Designing a Minibinder Against a Bacterial DUF302 Protein

The target is a bacterial DUF302 domain-containing protein.

Target sequence: MRMEHDRYVLRQRTSDDPGTADARIRDALAAEGFGVLTEIDVTATLKTKLDVEVPPYTILGACKPAYAHEAIGIDPAIGGLLPCNVVVRAHPDGGSEFIAIDPGAMMGLTGVAELDEVAAAVRGELSRALEAAASQ

Starting binder sequence: SAAERFLSLFRELEDNLSDPAQREFVRPAEDAFRRLIENGDDDDAEDFALSVFAQLAAESILSDNSEFLRFFRDFLEELS

The two are predicted to dock like this:
Amino acid sequence: MRMEHDRYVLRQRTSDDPGTADARIRDALAAEGFGVLTEIDVTATLKTKLDVEVPPYTILGACKPAYAHEAIGIDPAIGGLLPCNVVVRAHPDGGSEFIAIDPGAMMGLTGVAELDEVAAAVRGELSRALEAAASQ
Amino acid sequence: SAAERFLSLFRELEDNLSDPAQREFVRPAEDAFRRLIENGDDDDAEDFALSVFAQLAAESILSDNSEFLRFFRDFLEELS
Repeated sequence: MRMEHDRYVLRQRTSDDPGTADARIRDALAAEGFGVLTEIDVTATLKTKLDVEVPPYTILGACKPAYAHEAIGIDPAIGGLLPCNVVVRAHPDGGSEFIAIDPGAMMGLTGVAELDEVAAAVRGELSRALEAAASQ
Repeated sequence: SAAERFLSLFRELEDNLSDPAQREFVRPAEDAFRRLIENGDDDDAEDFALSVFAQLAAESILSDNSEFLRFFRDFLEELS
């Protein structure tokens, strides 16, 4: 199988602080039909569990039920790897950054070609959400 | 080197996962990372590693498994 050298994440910078960025990405995801099923405050978790400080870093588990239903229908084993993860982090150079994990990168490791169309659709909608969240 | 440190983290992750399904996932991920580095695609390799580690970090935190958190902290430091 030939490995493509395509982008594995979608990245979008914003000048907003992490709290403002978090609120905006949630609104943008909702506008694309994604629900946020999980919210992981990595910064708080690392402080609580390991007593270490890291800059603001949150992982949102975004899910659009229609895509989840379709993916599980194609391959029930892959459904457990959903939702799609979107990182909101403070950027070292200032502001914040959104990083959406490209579902195609993870699904591509399975070799199930039927998932490629679902992954491409999800990537397109996540890209729009990230761009909208970075816009006023 | 940063590439050697990232590969070490993948190896430690593979050695410490108890779930065979997760090991089957991480093994080809390490291979893909290595090929990206060997081809000189360092920026793509870093992004690929982020996709893997962020997903595993989310799963670890949701399952209250603190053993992976140290590896994720180390990974975030290598990205900075």

Every structure here is predicted, and every binding outcome is inferred from those structures rather than measured.

Design 1. D44L, V52P and Q55E are predicted to give a far poorer binder than the reference, the best design so far and for now the starting sequence. In the binder's helix 3, Asp44 rests against target Tyr8, while Val52 and Gln55 graze target Met106. The mutant cannot be placed reliably on the target, so its contacts are unknown. Proline may disrupt the helix, although its effect cannot be separated from the others.

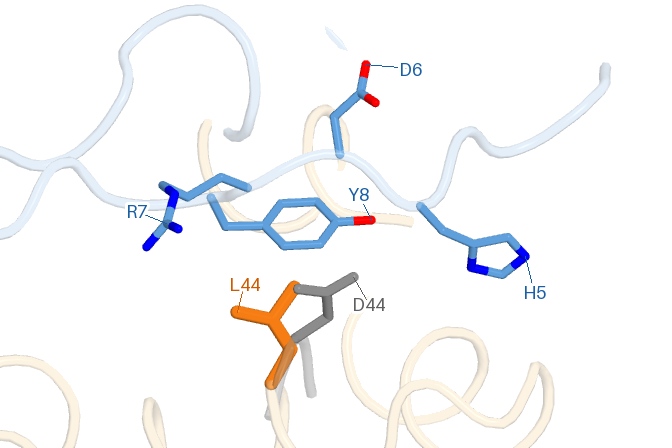
D44L overlaid on the reference pose near target His5, Asp6, Arg7 and Tyr8, with the old side chain gray, the new one orange and target residues blue. Throughout, dashed lines are the polar contacts of just the one model drawn; the discussion ignores those that don't recur across predictions.

Design 2. In the mutant carrying P28F, A29F and Q55S, predicted binding is diminished. In the reference, helix 2 residue Pro28 has no stable contact, Ala29 brushes target Leu109, and Gln55 lightly meets target Leu81, Asn85 and Met106. Two adjacent phenylalanines may be hard to accommodate, but the model offers no dependable arrangement in which to check this.

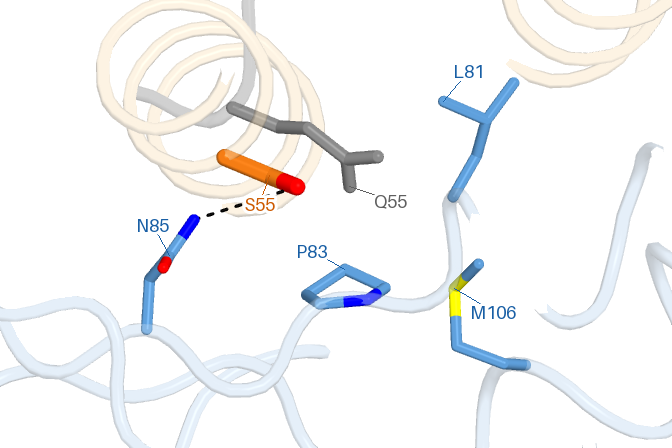
Q55S with target Leu81, Pro83, Asn85 and Met106.

Design 3. According to the structural model, A32E, A54V and L76R greatly decrease binding. Binder Ala32 originally has no lasting contact, Ala54 skims a patch including target Ile59 and Ile101, and Leu76 in helix 4 leans on target Tyr57. The new placement is uncertain. Charge at 76 or a branched side chain at 54 could suit these largely nonpolar surroundings poorly.

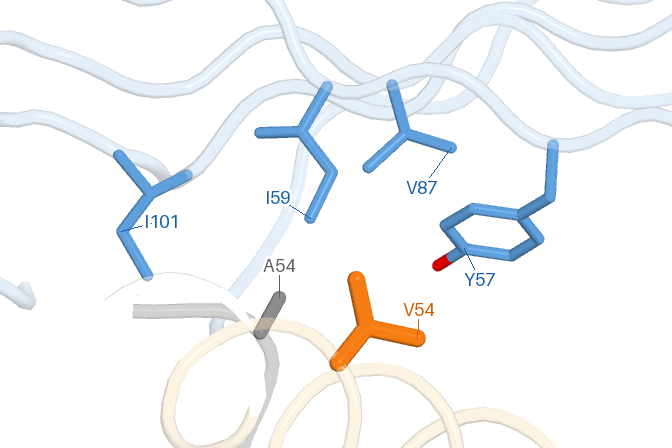
A54V with target Tyr57, Ile59, Val87 and Ile101.

Design 4. The predicted change in binding for F48L and F72R is a large decrease. Two binder rings are removed: Phe48, which lies against target Tyr8 and Leu109, and Phe72, which meets target Val42 and Tyr57. No convincing complex emerges, perhaps because leucine covers less surface and arginine brings charge to a hydrophobic patch.

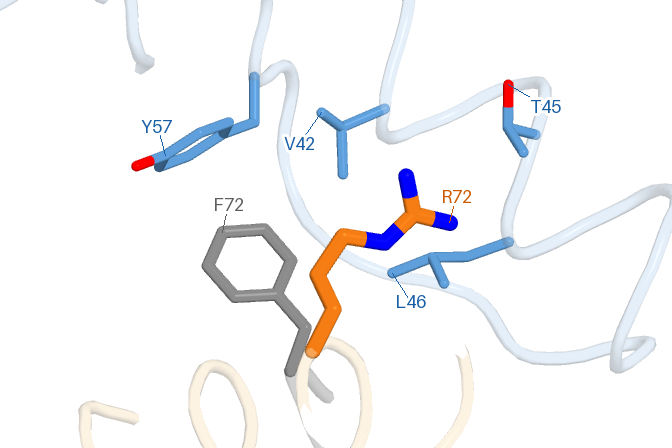
F72R overlaid on the reference pose, with target Val42, Thr45, Leu46 and Tyr57.

Design 5. With L62Q, F72Y and L76T, the binder is expected to be far poorer than the reference. Leu62 originally contacts target Thr38 and Ile40, while Phe72 and Leu76 share target Tyr57. All three positions become more polar, and the binding mode is left unresolved. Weaker hydrophobic packing is a plausible cause, though no single mutation can be blamed.

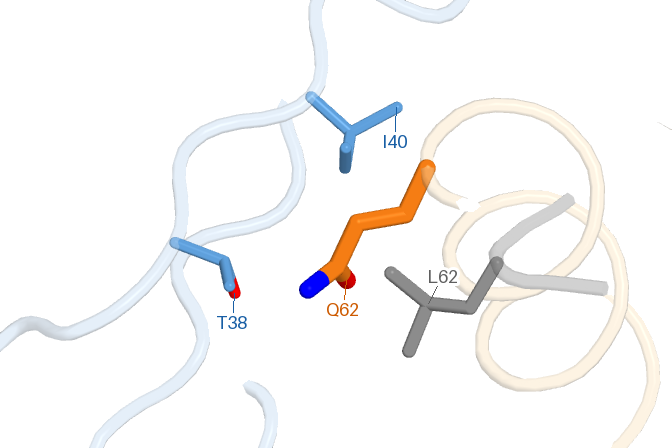
L62Q with target Thr38 and Ile40.

Design 6. In the R35Y and F72M mutant, computed binding is sharply diminished. Arg35 in the binder's helix 2 has no regular partner on the target, whereas Phe72 has Val42 and Tyr57. Flexible methionine, although nonpolar, may be a poor substitute for a flat ring. Without a trustworthy structure, a penalty from the new tyrosine remains possible too.

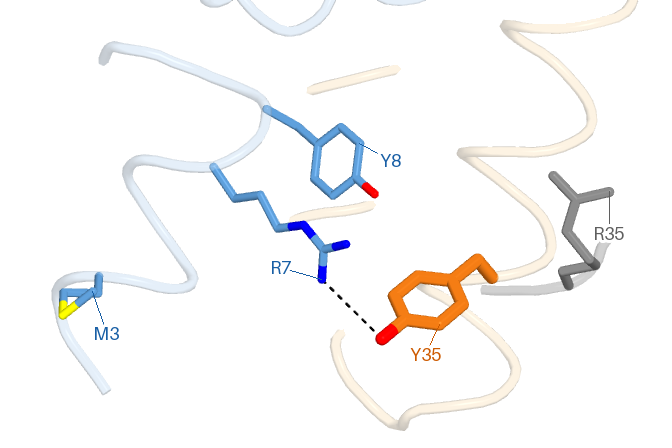
R35Y with target Met3, Arg7 and Tyr8.

Design 7. The model indicates that P28F and D64L greatly decrease binding. Binder Pro28 has no firm contact to lose, but Asp64, in the loop between helices 3 and 4, forms a salt bridge with target Lys49. Leucine cannot supply that charge, which may help explain why the mutant finds no well-defined position.

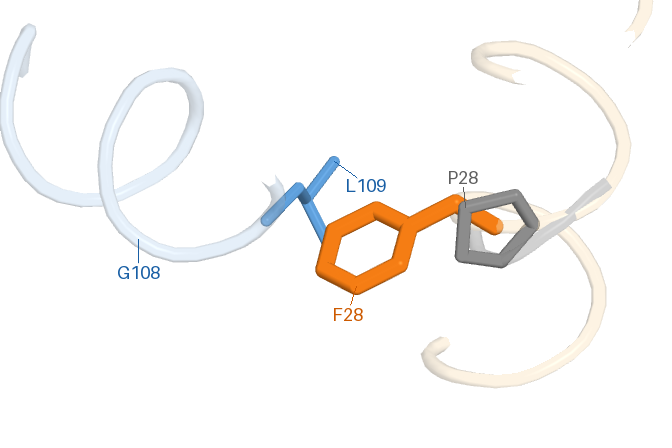
P28F overlaid on the reference pose, with target Gly108 and Leu109.

Design 8. For V52A and L76Y, the computed change in binding is a decrease. Binder Val52 makes only glancing contact with target Met106, while Leu76 sits against target Tyr57. A larger ring with a hydroxyl group may fit there less well than leucine, but the mutant's geometry is too uncertain to show this.

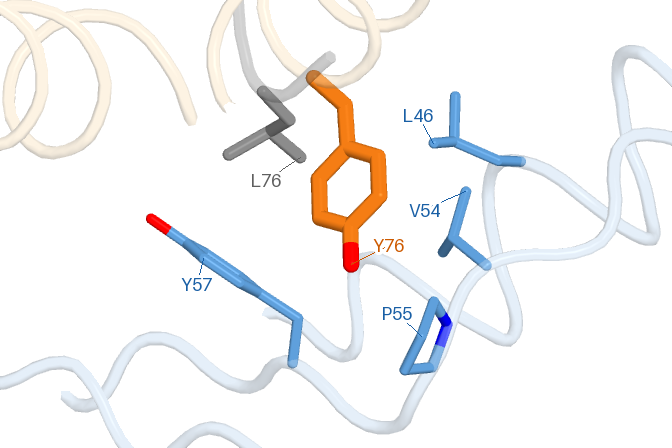
L76Y with target Leu46, Val54, Pro55 and Tyr57.

Design 9. L36Q and A58L are predicted to make a poorer binder than the reference. Leu36 in helix 2 normally contacts target Tyr8, and Ala58 in helix 3 fits against target Ile59. The new contacts cannot be assigned. Glutamine may weaken the first nonpolar contact, or the larger leucine may crowd the second.

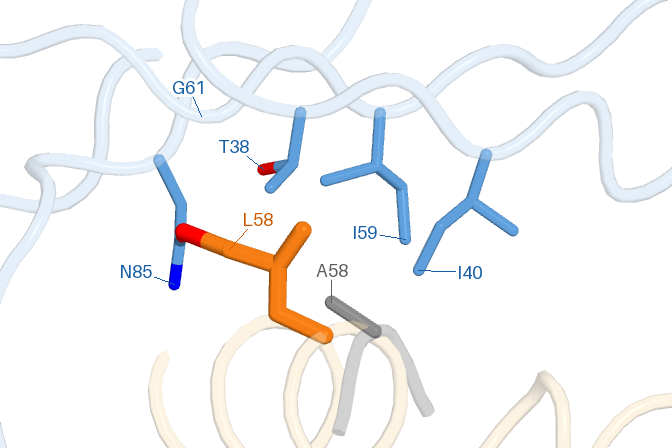
A58L with target Thr38, Ile40, Ile59, Gly61 and Asn85.

Design 10. In the mutant with R35I and F48S, modelled binding is greatly diminished. Binder Arg35 has no consistent target contact, so the likelier cause is the replacement of Phe48 by a small polar residue, ill suited to covering target Tyr8 and Leu109. As with F48L in design 4, no reliable complex results, though neither design changes this position alone.

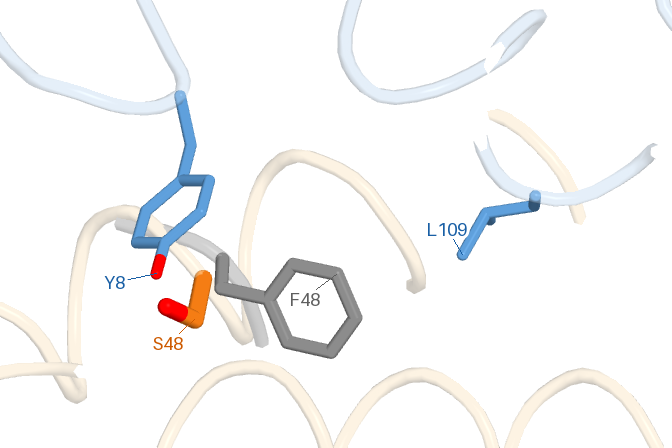
F48S with target Tyr8 and Leu109.

Design 11. According to the model, V26A and N39E leave binding essentially unaffected. Both positions lie in the binder's helix 2, and neither engages the target consistently before or after mutation. That probably explains why a smaller side chain and an added charge are tolerated. The starting sequence remains the reference.

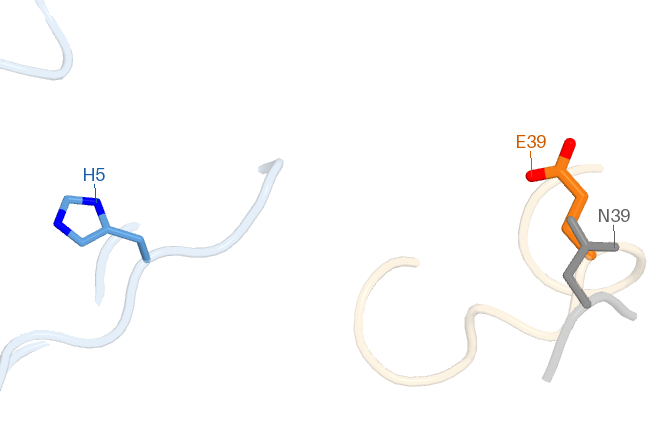
N39E with target His5.

Design 12. The expected effect of D44Y, A54G and I61H is a large decrease in binding. Along helix 3 of the reference, Asp44 meets target Tyr8, Ala54 lightly touches the patch around target Ile59, and Ile61 rests on target Ile40 and Thr45. The mutant has no clear docking position. Glycine may loosen the helix, tyrosine may be too bulky, and histidine may weaken a nonpolar contact.

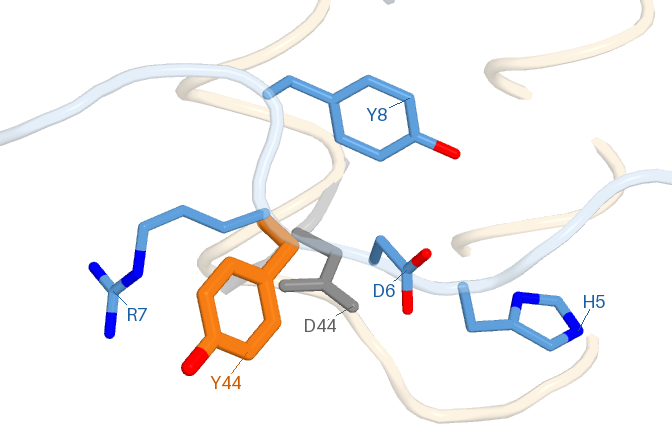
D44Y overlaid on the reference pose, with target His5, Asp6, Arg7 and Tyr8.

Design 13. D44E and S51A are predicted to give a better binder than the reference. Where Asp44 lay against target Tyr8, the longer Glu44 hydrogen-bonds to the backbone of target Arg7 and Tyr8 and contacts Asp6, Arg7 and Val9, despite the like charge on Asp6. Ala51 keeps serine's contact with target Ile101 and is a closer match for its nonpolar character. The binder also shifts: Gln22 gains a hydrogen bond to the backbone of target Gly80, Phe25 reaches target Thr110 and Pro28 reaches target Leu109, while Leu62 leaves target Thr38. Either mutation could drive the gain, and both enter the new reference.

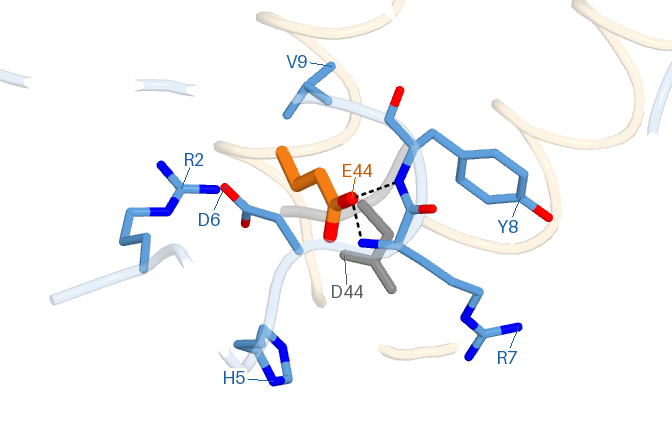
D44E with target Asp6, Arg7, Tyr8 and Val9.

Design 14. In the mutant carrying L50D, L62Q and R70Q, predicted binding is enhanced. Leu50 in helix 3 lies against target Tyr57 and Ile99; Asp50 stays against Tyr57, hydrogen-bonds to it and forms a salt bridge with target Arg89. Binder Gln62 and Gln70 retain the contacts with target Ile40 and Leu50, respectively, while binder Arg73 loses target Val52. The new polar pairings are the most visible explanation, although L50D is not tested alone. The result also suggests that L62Q is not the main liability in design 5. All three mutations are carried forward.

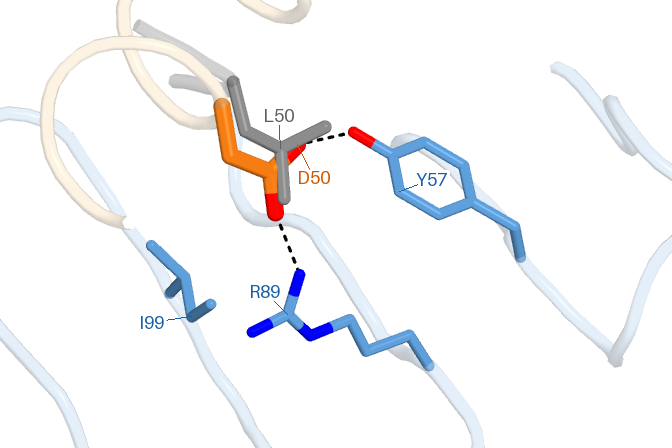
L50D with target Tyr57, Arg89 and Ile99.

Design 15. In the structural model, R35N and L76T greatly decrease binding. Binder Leu76 nestles against target Val54 and Tyr57, whereas the shorter Thr76 scarcely reaches Tyr57. Asn35 gives up arginine's faint contacts with target Tyr8 and Leu109. Elsewhere, gains at target Ala77, Gly80 and Asn85 accompany losses at Arg7, Leu109 and Thr110. Lost packing at 76 is a reasonable explanation, consistent with designs 3, 5 and 8. The reference is unchanged.

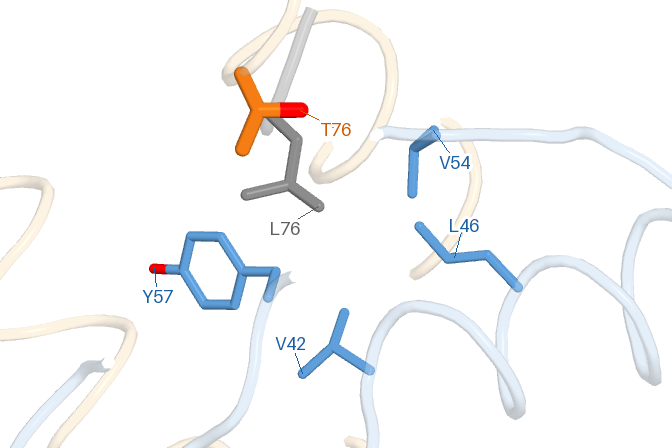
L76T with target Val42, Leu46, Val54 and Tyr57.

Design 16. For D19H, L36E and A51N, the predicted change in binding is a steep decrease. In the reference, loop residue Asp19 grazes target Gly80, Leu36 contacts target Tyr8, and Ala51 tucks against target Ala100 and Ile101. Asparagine may be too large and polar for that space, and glutamate may suit the tyrosine ring poorly. The mutant cannot be positioned with confidence, and the reference stands.

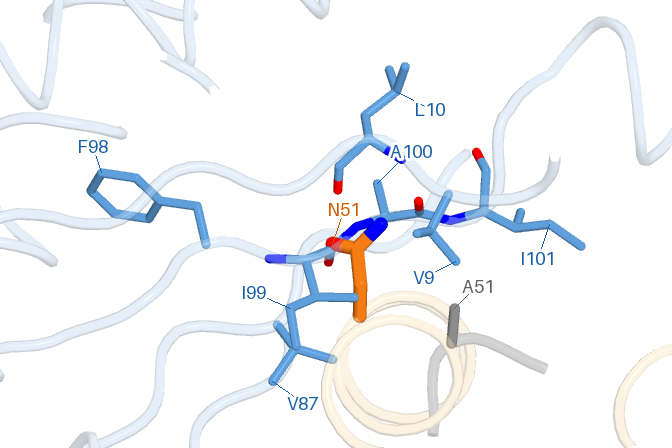
A51N overlaid on the reference pose, with target Val9, Val87, Ile99, Ala100 and Ile101.

Design 17. With A21I and S66M, the binder is expected to be better than the reference. Ala21 in helix 2 only brushes target Ala77, Gly80 and Leu81, whereas Ile21 settles against Ala77. In helix 4, Ser66 hardly reaches target Leu50, whereas Met66 lies against both Lys49 and Leu50. The added nonpolar packing appears to outweigh the loss of Glu44's hydrogen bonds to the target backbone and of binder Ala32's contact with target Leu109. Both mutations are kept, and their separate contributions are unknown.

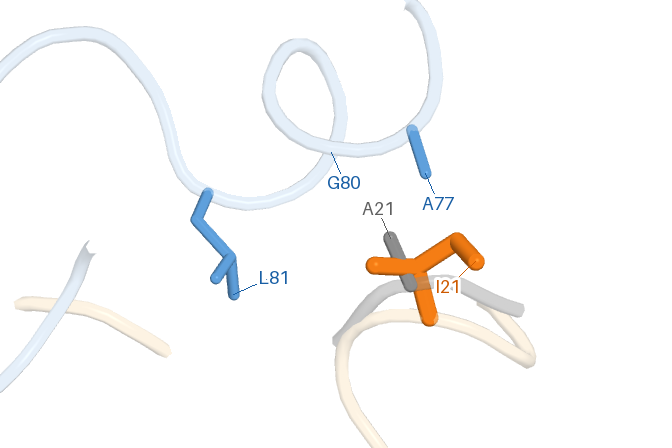
A21I with target Ala77, Gly80 and Leu81.

Design 17 is the best overall, with predicted binding far better than that of the starting sequence. It carries A21I, D44E, L50D, S51A, L62Q, S66M and R70Q.

Final binder sequence: SAAERFLSLFRELEDNLSDPIQREFVRPAEDAFRRLIENGDDDEAEDFADAVFAQLAAESIQSDNMEFLQFFRDFLEELS

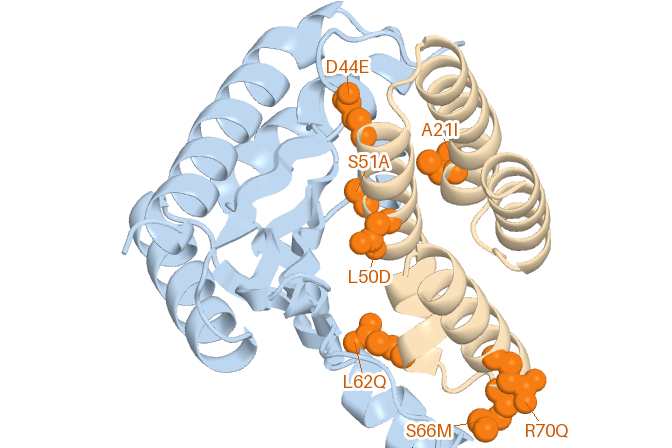
The final complex, with the target pale blue, the binder pale orange and side chains that differ from the start shown as orange spheres.

Against this target, the predictions favor a broad nonpolar face spread over three binder helices. In helix 2, Ile21 meets target Ala77, and Phe25 covers target Leu81, Ile101, Met106 and Leu109. Binder Leu36 and Phe48 share target Tyr8. In helix 4, Met66 and Leu69 lie against target Lys49 and Leu50, while phenylalanine at 72 and leucine at 76 are favored beside target Tyr57. Where helix 3 approaches target Ile101 and Ile59, small alanines at 51, 54 and 58 appear to fit best.

Polar side chains are favored where they have specific partners. Binder Asp47 pairs with target Arg11 and Arg89, Asp50 with target Arg89 and Tyr57, and Asp64 with target Lys49. Binder Gln22 and Gln55 hydrogen-bond to the target backbone. Glutamate is retained at 44, although its hydrogen bonds do not persist in the final model.

The predictions disfavor designs that replace binder Phe48, Phe72 or Leu76, make Leu36 polar, enlarge those small alanines, remove the charge at 44 or 64, or put proline or glycine into helix 3. Because every design combines mutations, each of these preferences remains an inference.